User: How can a small helical binder grip a site where oily side chains lie among charged ones, which are costly to strip of water? The target is bacterial HypA, a hydrogenase maturation factor.

Target sequence: MHELSIVCSIVELAAEAAEGRSVRRVTIEIGALSGVEPQALAFCFPEVARGTSLENATLDIREVDAKARCDVCGTEFPTPDILSACPCGSRQFQRLRGEELNIKSIEVEEAA

Starting binder: QKLSAEELLEAIDDFVQFFAPVFRFVQREAEEEKEQGGGVAEAVYEMFRAVFRGMFEEFKEEARRN

Co-folded model of the target and the binder:
């Protein structure tokens, strides 16, 4: 899992979806447990996007907090890392969110 | 020795991952420097971007040859 490869994939997918139109904004979701550094993506994006339909696009990164629901007590609790457990002490839980890595939306401009 | 496109991609990705904490720190310092009128943190950030650009251009050239 490499941030440069991720940005290249985002640009490729967004450009394909834009079908020749200039892209104004790409919004992605990154879960806290995804292992992906948002600052690294933001750093790479302008240079990877150069010369593509995303050259002037804004990369909007939405970070998603990790949360789980305990199988024992039913409490929803934050899981900021993989070692987190329910306040009741249980490690039997269902993950609700935190592993996201996806394109949420792509905004394009009308063709001239 | 000349690197393959795959080796360049991995090297660039390692560079970005290694310096990611620095990007976060430098970005924060640049915001604080605005009250002093300085641009040192911004200049450091742009230096890293220039290095990245050079490596990424080399990657694109090697990838084009395959």
């Amino acid at each position: 899992m490499h941030e440069l490869s991720i940005v290249c994939s985002i640009v490729e997918l967004a450009a394909e979806a834009a079908e020749g139109r200039s892209v104004r904004r790409v919004t992605i979701e990154i879960g806290a447990l995804s292992g992906v550094e948002p600052q690294a993506l933001a750093f790479c994006f302008p240079e990877v996007a150069r010369g593509t339909s995303l050259e002037n696009a804004t990369l909007d990164i939405r970070e998603v907090d990790a949360k789980a629901r305990c199988d024992v007590c039913g409490t929803e609790f934050p899981t900021p890392d993989i070692l987190s457990a329910c306040p009741c002490g249980s490690r039997q839980f269902q993950r609700l969110r935190g592993e996201e890595l996806n394109i949420k939306s792509i905004e394009v401009e009308e063709a001239a | 020795q000349k690197l393959s496109a795959e080796e360049l991609l991995e090297a660039i990705d390692d560079f970005v991952q290694f310096f990611a904490p620095v990007f976060r720190f430098v970005q924060r310092e640049a915001e604080e420097e605005k009250e002093q009128g300085g641009g040192v943190a911004e200049a450091v950030y742009e230096m890293f971007r220039a290095v990245f650009r050079g490596m990424f251009e080399e990657f694109k050239e090697e990838a084009r040859r395959n």

Advisor: It must cover the nonpolar surface while leaving polar groups a partner or access to water. All structures and outcomes here are predictions from modeled complexes, not measurements.

User: What about Arg49 to Ala with Phe56 to Arg, in the binder's second helix?

Advisor: The design is predicted to bind worse. Neither it nor the start docks reliably, so contacts cannot explain why.

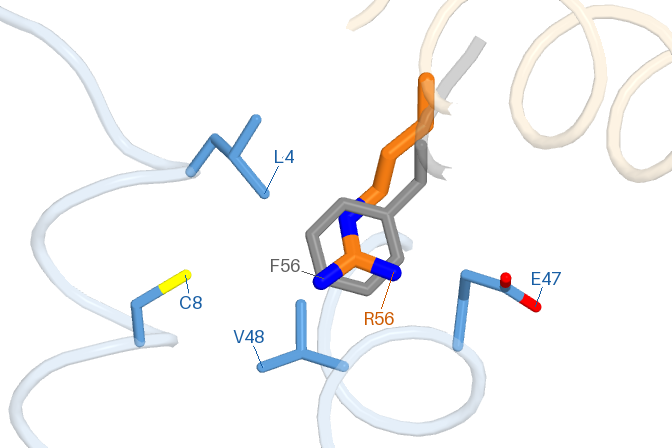
Phe56 to Arg near target Leu4, Cys8, Glu47 and Val48, with the old side chain gray, the new orange and the target blue. Only one of the repeated predictions is pictured each time, with dashes for its possible hydrogen bonds; the discussion ignores those that don't recur across predictions.

User: And Phe23 to Asp in the first helix, with Phe52 to Leu in the second?

Advisor: Predicted affinity decreases. Two aromatic rings are gone, but with the placement still uncertain, their roles are unknown.

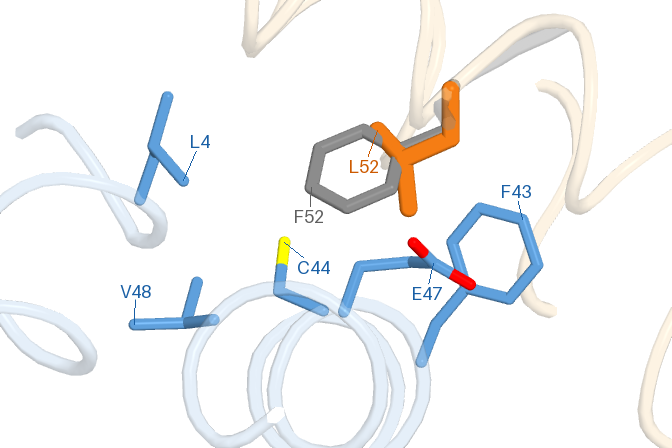
Phe52 to Leu near target Leu4, Phe43, Cys44 and Glu47.

User: What about Asp13 to Glu, in the first helix, with Phe56 to Trp?

Advisor: This pair is predicted to improve binding and becomes the best design so far. A defined complex emerges. Glu13 touches target His2 and Leu4 and hydrogen-bonds to the backbone of Glu3 and Leu4, despite Glu3's nearby negative charge. Trp56 lies against target Leu4, Cys8, Glu47 and Val48. Longer reach and a broader ring may both help, but their effects cannot be separated.

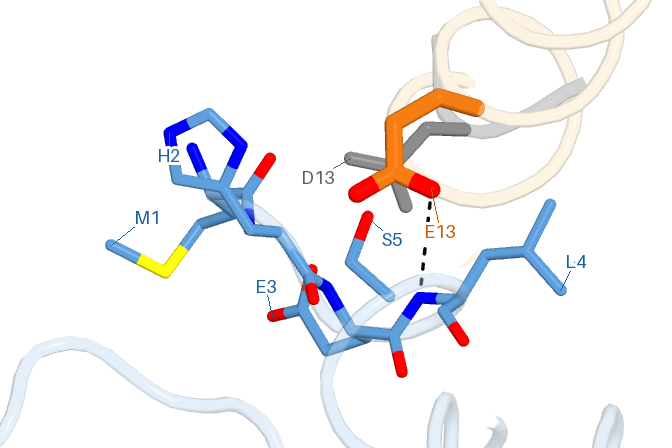
Asp13 to Glu beside target residues Met1 through Ser5.

User: Next, Leu9 to Phe in the first helix?

Advisor: Predicted affinity increases, and the edit stays. Leu9 reaches only target Leu4, whereas Phe9 also meets Ser5 and Cys8, probably covering more of that helix.

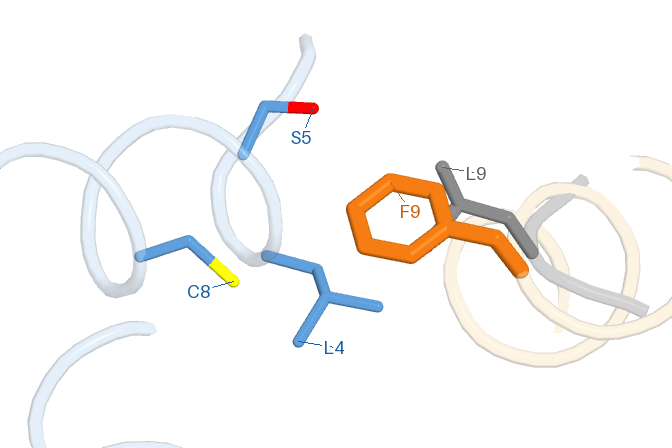
Leu9 to Phe beside target Leu4, Ser5 and Cys8.

User: How about Phe19 to Tyr with Pro21 to Arg, in the same helix?

Advisor: The design is predicted to bind better, so both carry forward. Tyr19 and binder Val16 gain contact with target Phe43, while binder Phe23 leaves Phe43 and Arg24 leaves target Gln39. Position 21 stays off the interface, though removing proline may regularize the helix.

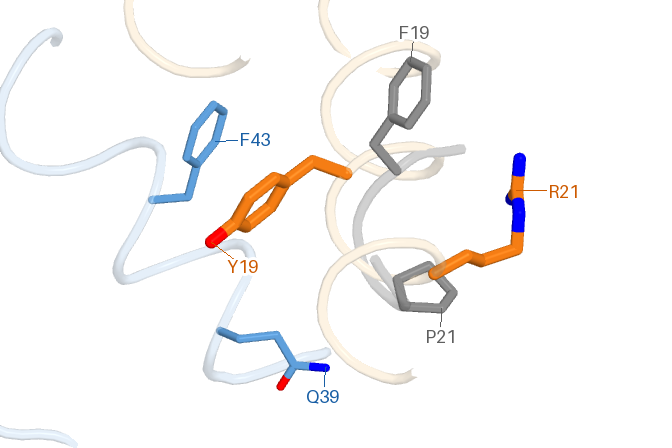
Phe19 to Tyr and Pro21 to Arg, with target Gln39 and Phe43.

User: And Phe9 to Trp, with Tyr45 to Met in the second helix?

Advisor: These are predicted to impair binding. Trp9 keeps the same partners, Met45 lacks the tyrosine's contact with target Phe43, and binder Glu13 loses target His2 and its backbone bonds to Glu3 and Leu4. The bulkier ring may displace Glu13, though neither edit is isolated.

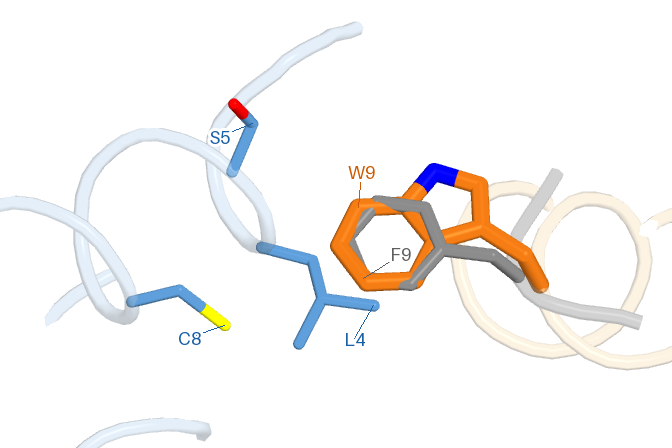
Phe9 to Trp beside target Leu4, Ser5 and Cys8.

User: What does binder Met47 to Glu do?

Advisor: Predicted affinity is essentially unchanged, and Met47 stays. Neither side chain engages the target from this second-helix position.

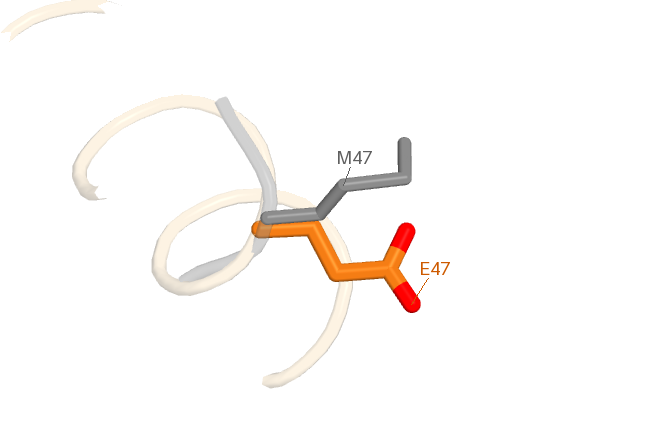
Met47 to Glu, with no target residue close enough to draw.

User: And Glu13 to Met?

Advisor: It is predicted to bind worse. Met13 still touches target His2 and Leu4 but loses the hydrogen bonds to the backbone of Glu3, Leu4 and Ser5. Binder Gln17 and Ala20 also lose target Met1 and Glu37, respectively. A carboxylate probably suits the free backbone NH groups at the start of a helix.

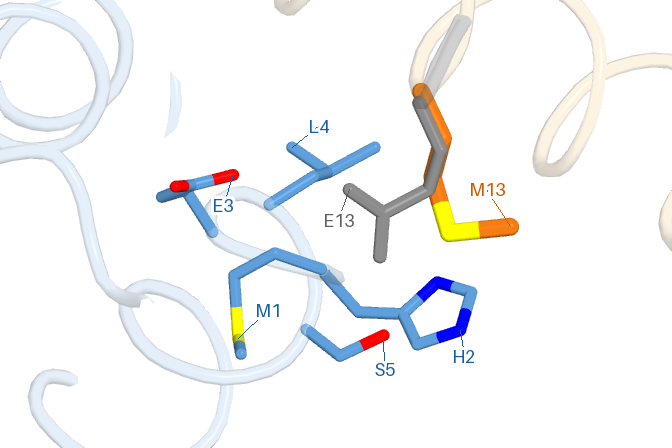
Glu13 to Met beside target residues Met1 through Ser5.

User: What about Phe23 to Asp with Phe52 to Arg?

Advisor: Predicted affinity decreases sharply, and the binder no longer docks reliably. In the best design so far, Phe23 rests against target Gln39, and Phe52 against Leu4, Phe43, Cys44 and Glu47. Burying a charge in that largely oily patch is probably costly, although Asp23 may contribute.

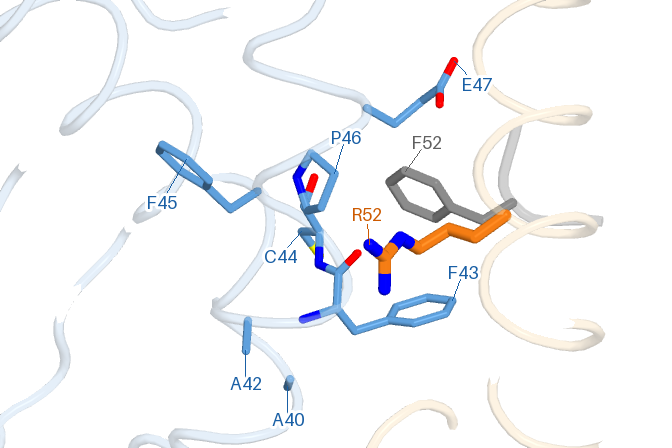
Phe52 to Arg laid onto the earlier design's pose, near target Phe43, Cys44 and Glu47.

User: And Tyr45 to Phe with Glu46 to Asp, in the second helix?

Advisor: Together they are predicted to improve binding, and both are kept. The contacts do not explain it: position 45 loses target Phe43, position 46 stays off the interface, and binder Gln17 loses a hydrogen bond to target Met1's backbone.

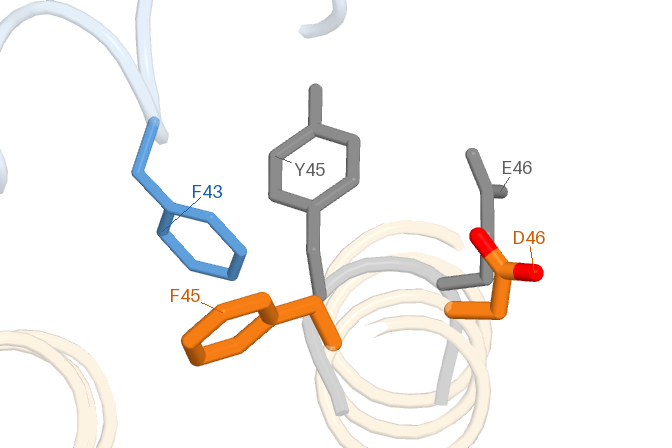
Tyr45 to Phe and Glu46 to Asp, with target Phe43.

User: How does Gln17 to Asp fare, in the first helix?

Advisor: It is predicted to bind about equally well, so Gln17 remains. Glutamine touches target Met1 and hydrogen-bonds to Glu3, while aspartate only brings a like charge near Glu3. Those contacts appear dispensable.

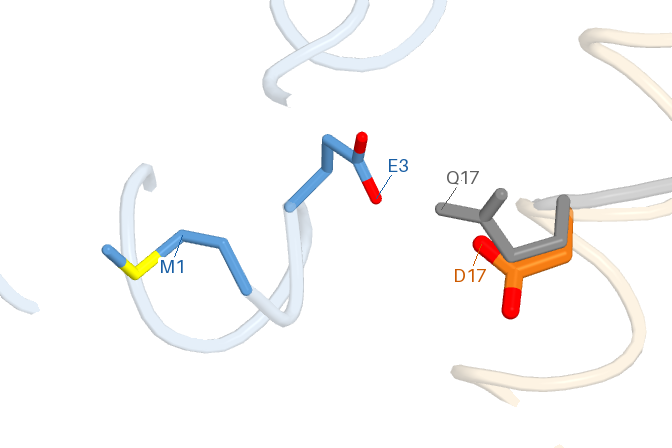
Gln17 to Asp beside target Met1 and Glu3.

User: And Gln27 to Arg in the first helix, with Phe48 to Tyr in the second?

Advisor: Predicted affinity decreases. Position 27 makes no lasting target contact either way, and both rings at 48 touch target Phe43, leaving the decline unexplained.

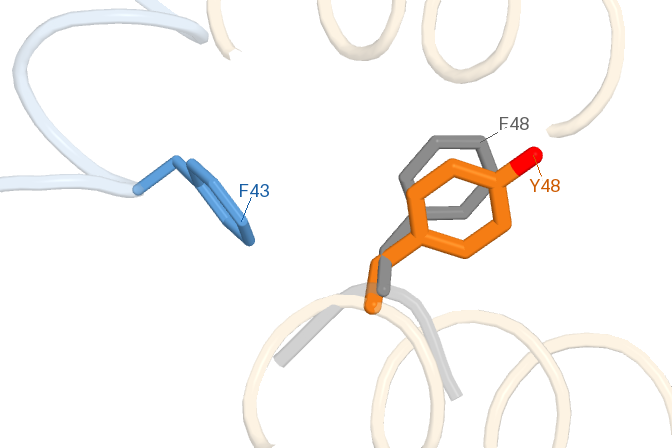
Phe48 to Tyr beside target Phe43.

User: What about Phe9 to Ala with Phe52 to Ile?

Advisor: The design is predicted to bind far worse, with no dependable placement. Both original rings meet target Leu4, and the smaller replacements probably leave too much nonpolar surface uncovered.

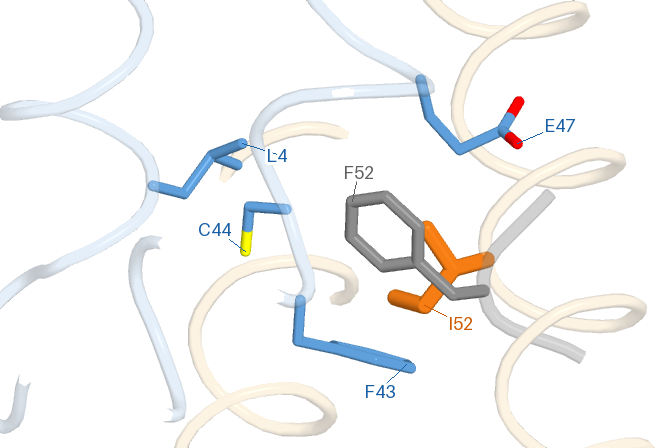
Phe52 to Ile near target Leu4, Phe43, Cys44 and Glu47.

User: And Phe23 to Leu alone?

Advisor: That is predicted to impair binding. Leu23 still touches target Gln39, and binder Gln27 gains a hydrogen bond to it, while Gln17 loses target Met1. A flat ring may fit Gln39 better, but the contacts do not settle this.

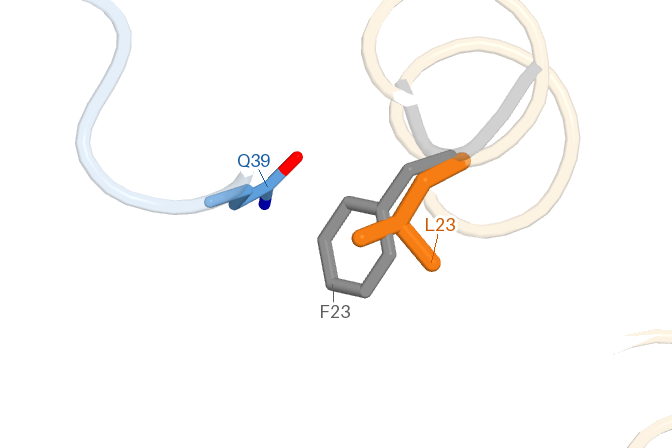
Phe23 to Leu beside target Gln39.

User: How about Phe9 to Arg with Phe52 to His?

Advisor: Predicted affinity decreases steeply. Arg9 trades the ring's contacts for a hydrogen bond to target Ser5, and His52 keeps Phe43, Cys44 and Glu47 but loses Leu4. Binder Glu13 gains a bond to Ser5, while Gln17 loses Met1. Polar bonds apparently cannot replace the cover over Leu4.

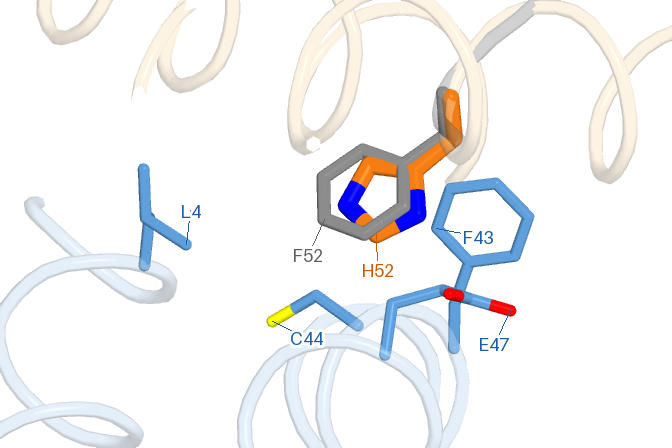
Phe52 to His near target Leu4, Phe43, Cys44 and Glu47.

User: And Phe23 to Leu with Trp56 to Leu?

Advisor: The pair is predicted to bind much worse. Leu23 retains target Gln39. Leu56 keeps target Glu47 and Val48 but loses Leu4, Cys8 and tryptophan's hydrogen bond to Glu47's backbone. Binder Phe9 also loses Cys8, and Glu57 moves away from Glu47's like charge. Since Leu23 alone costs less, losing the indole likely adds to the decline.

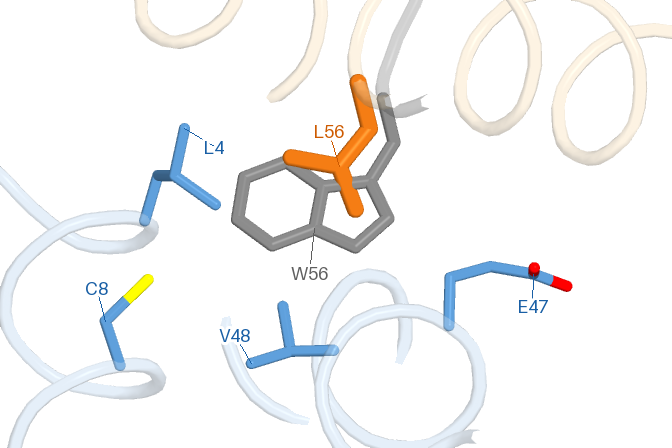
Trp56 to Leu near target Leu4, Cys8, Glu47 and Val48.

User: Which design is best overall?

Advisor: The one carrying Phe9, Glu13, Tyr19, Arg21, Phe45, Asp46 and Trp56. It is predicted to bind far better than the start, with a confidently modeled interface.

Final binder: QKLSAEELFEAIEDFVQFYARVFRFVQREAEEEKEQGGGVAEAVFDMFRAVFRGMWEEFKEEARRN

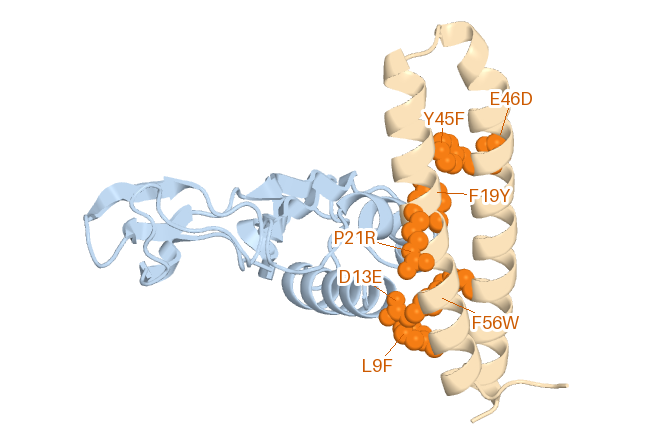
The final complex, with the target pale blue, the binder pale orange and side chains that differ from the start as orange spheres.

User: What does this target want from a binder?

Advisor: The predictions favor aromatic cover over target Leu4, Cys8, Phe43, Cys44 and Val48, supplied by binder Phe9, Phe52 and Trp56, with Trp56 also hydrogen-bonding to Glu47's backbone. They favor glutamate at binder position 13 for the backbone of target Glu3 through Ser5, and phenylalanine at 23 against Gln39.

Binder Phe15, Val16, Tyr19 and Phe48 surround target Phe43. Binder Arg24, Arg53 and Glu57 form salt bridges with target Glu37, Glu47 and Arg50, respectively, though their value is untested. Binder positions 17 and 47 tolerate the acids tried.

The predictions disfavor losing the carboxylate at 13 or the ring at 23. Judging from paired edits, they also disfavor smaller or more polar side chains at 9, 52 and 56.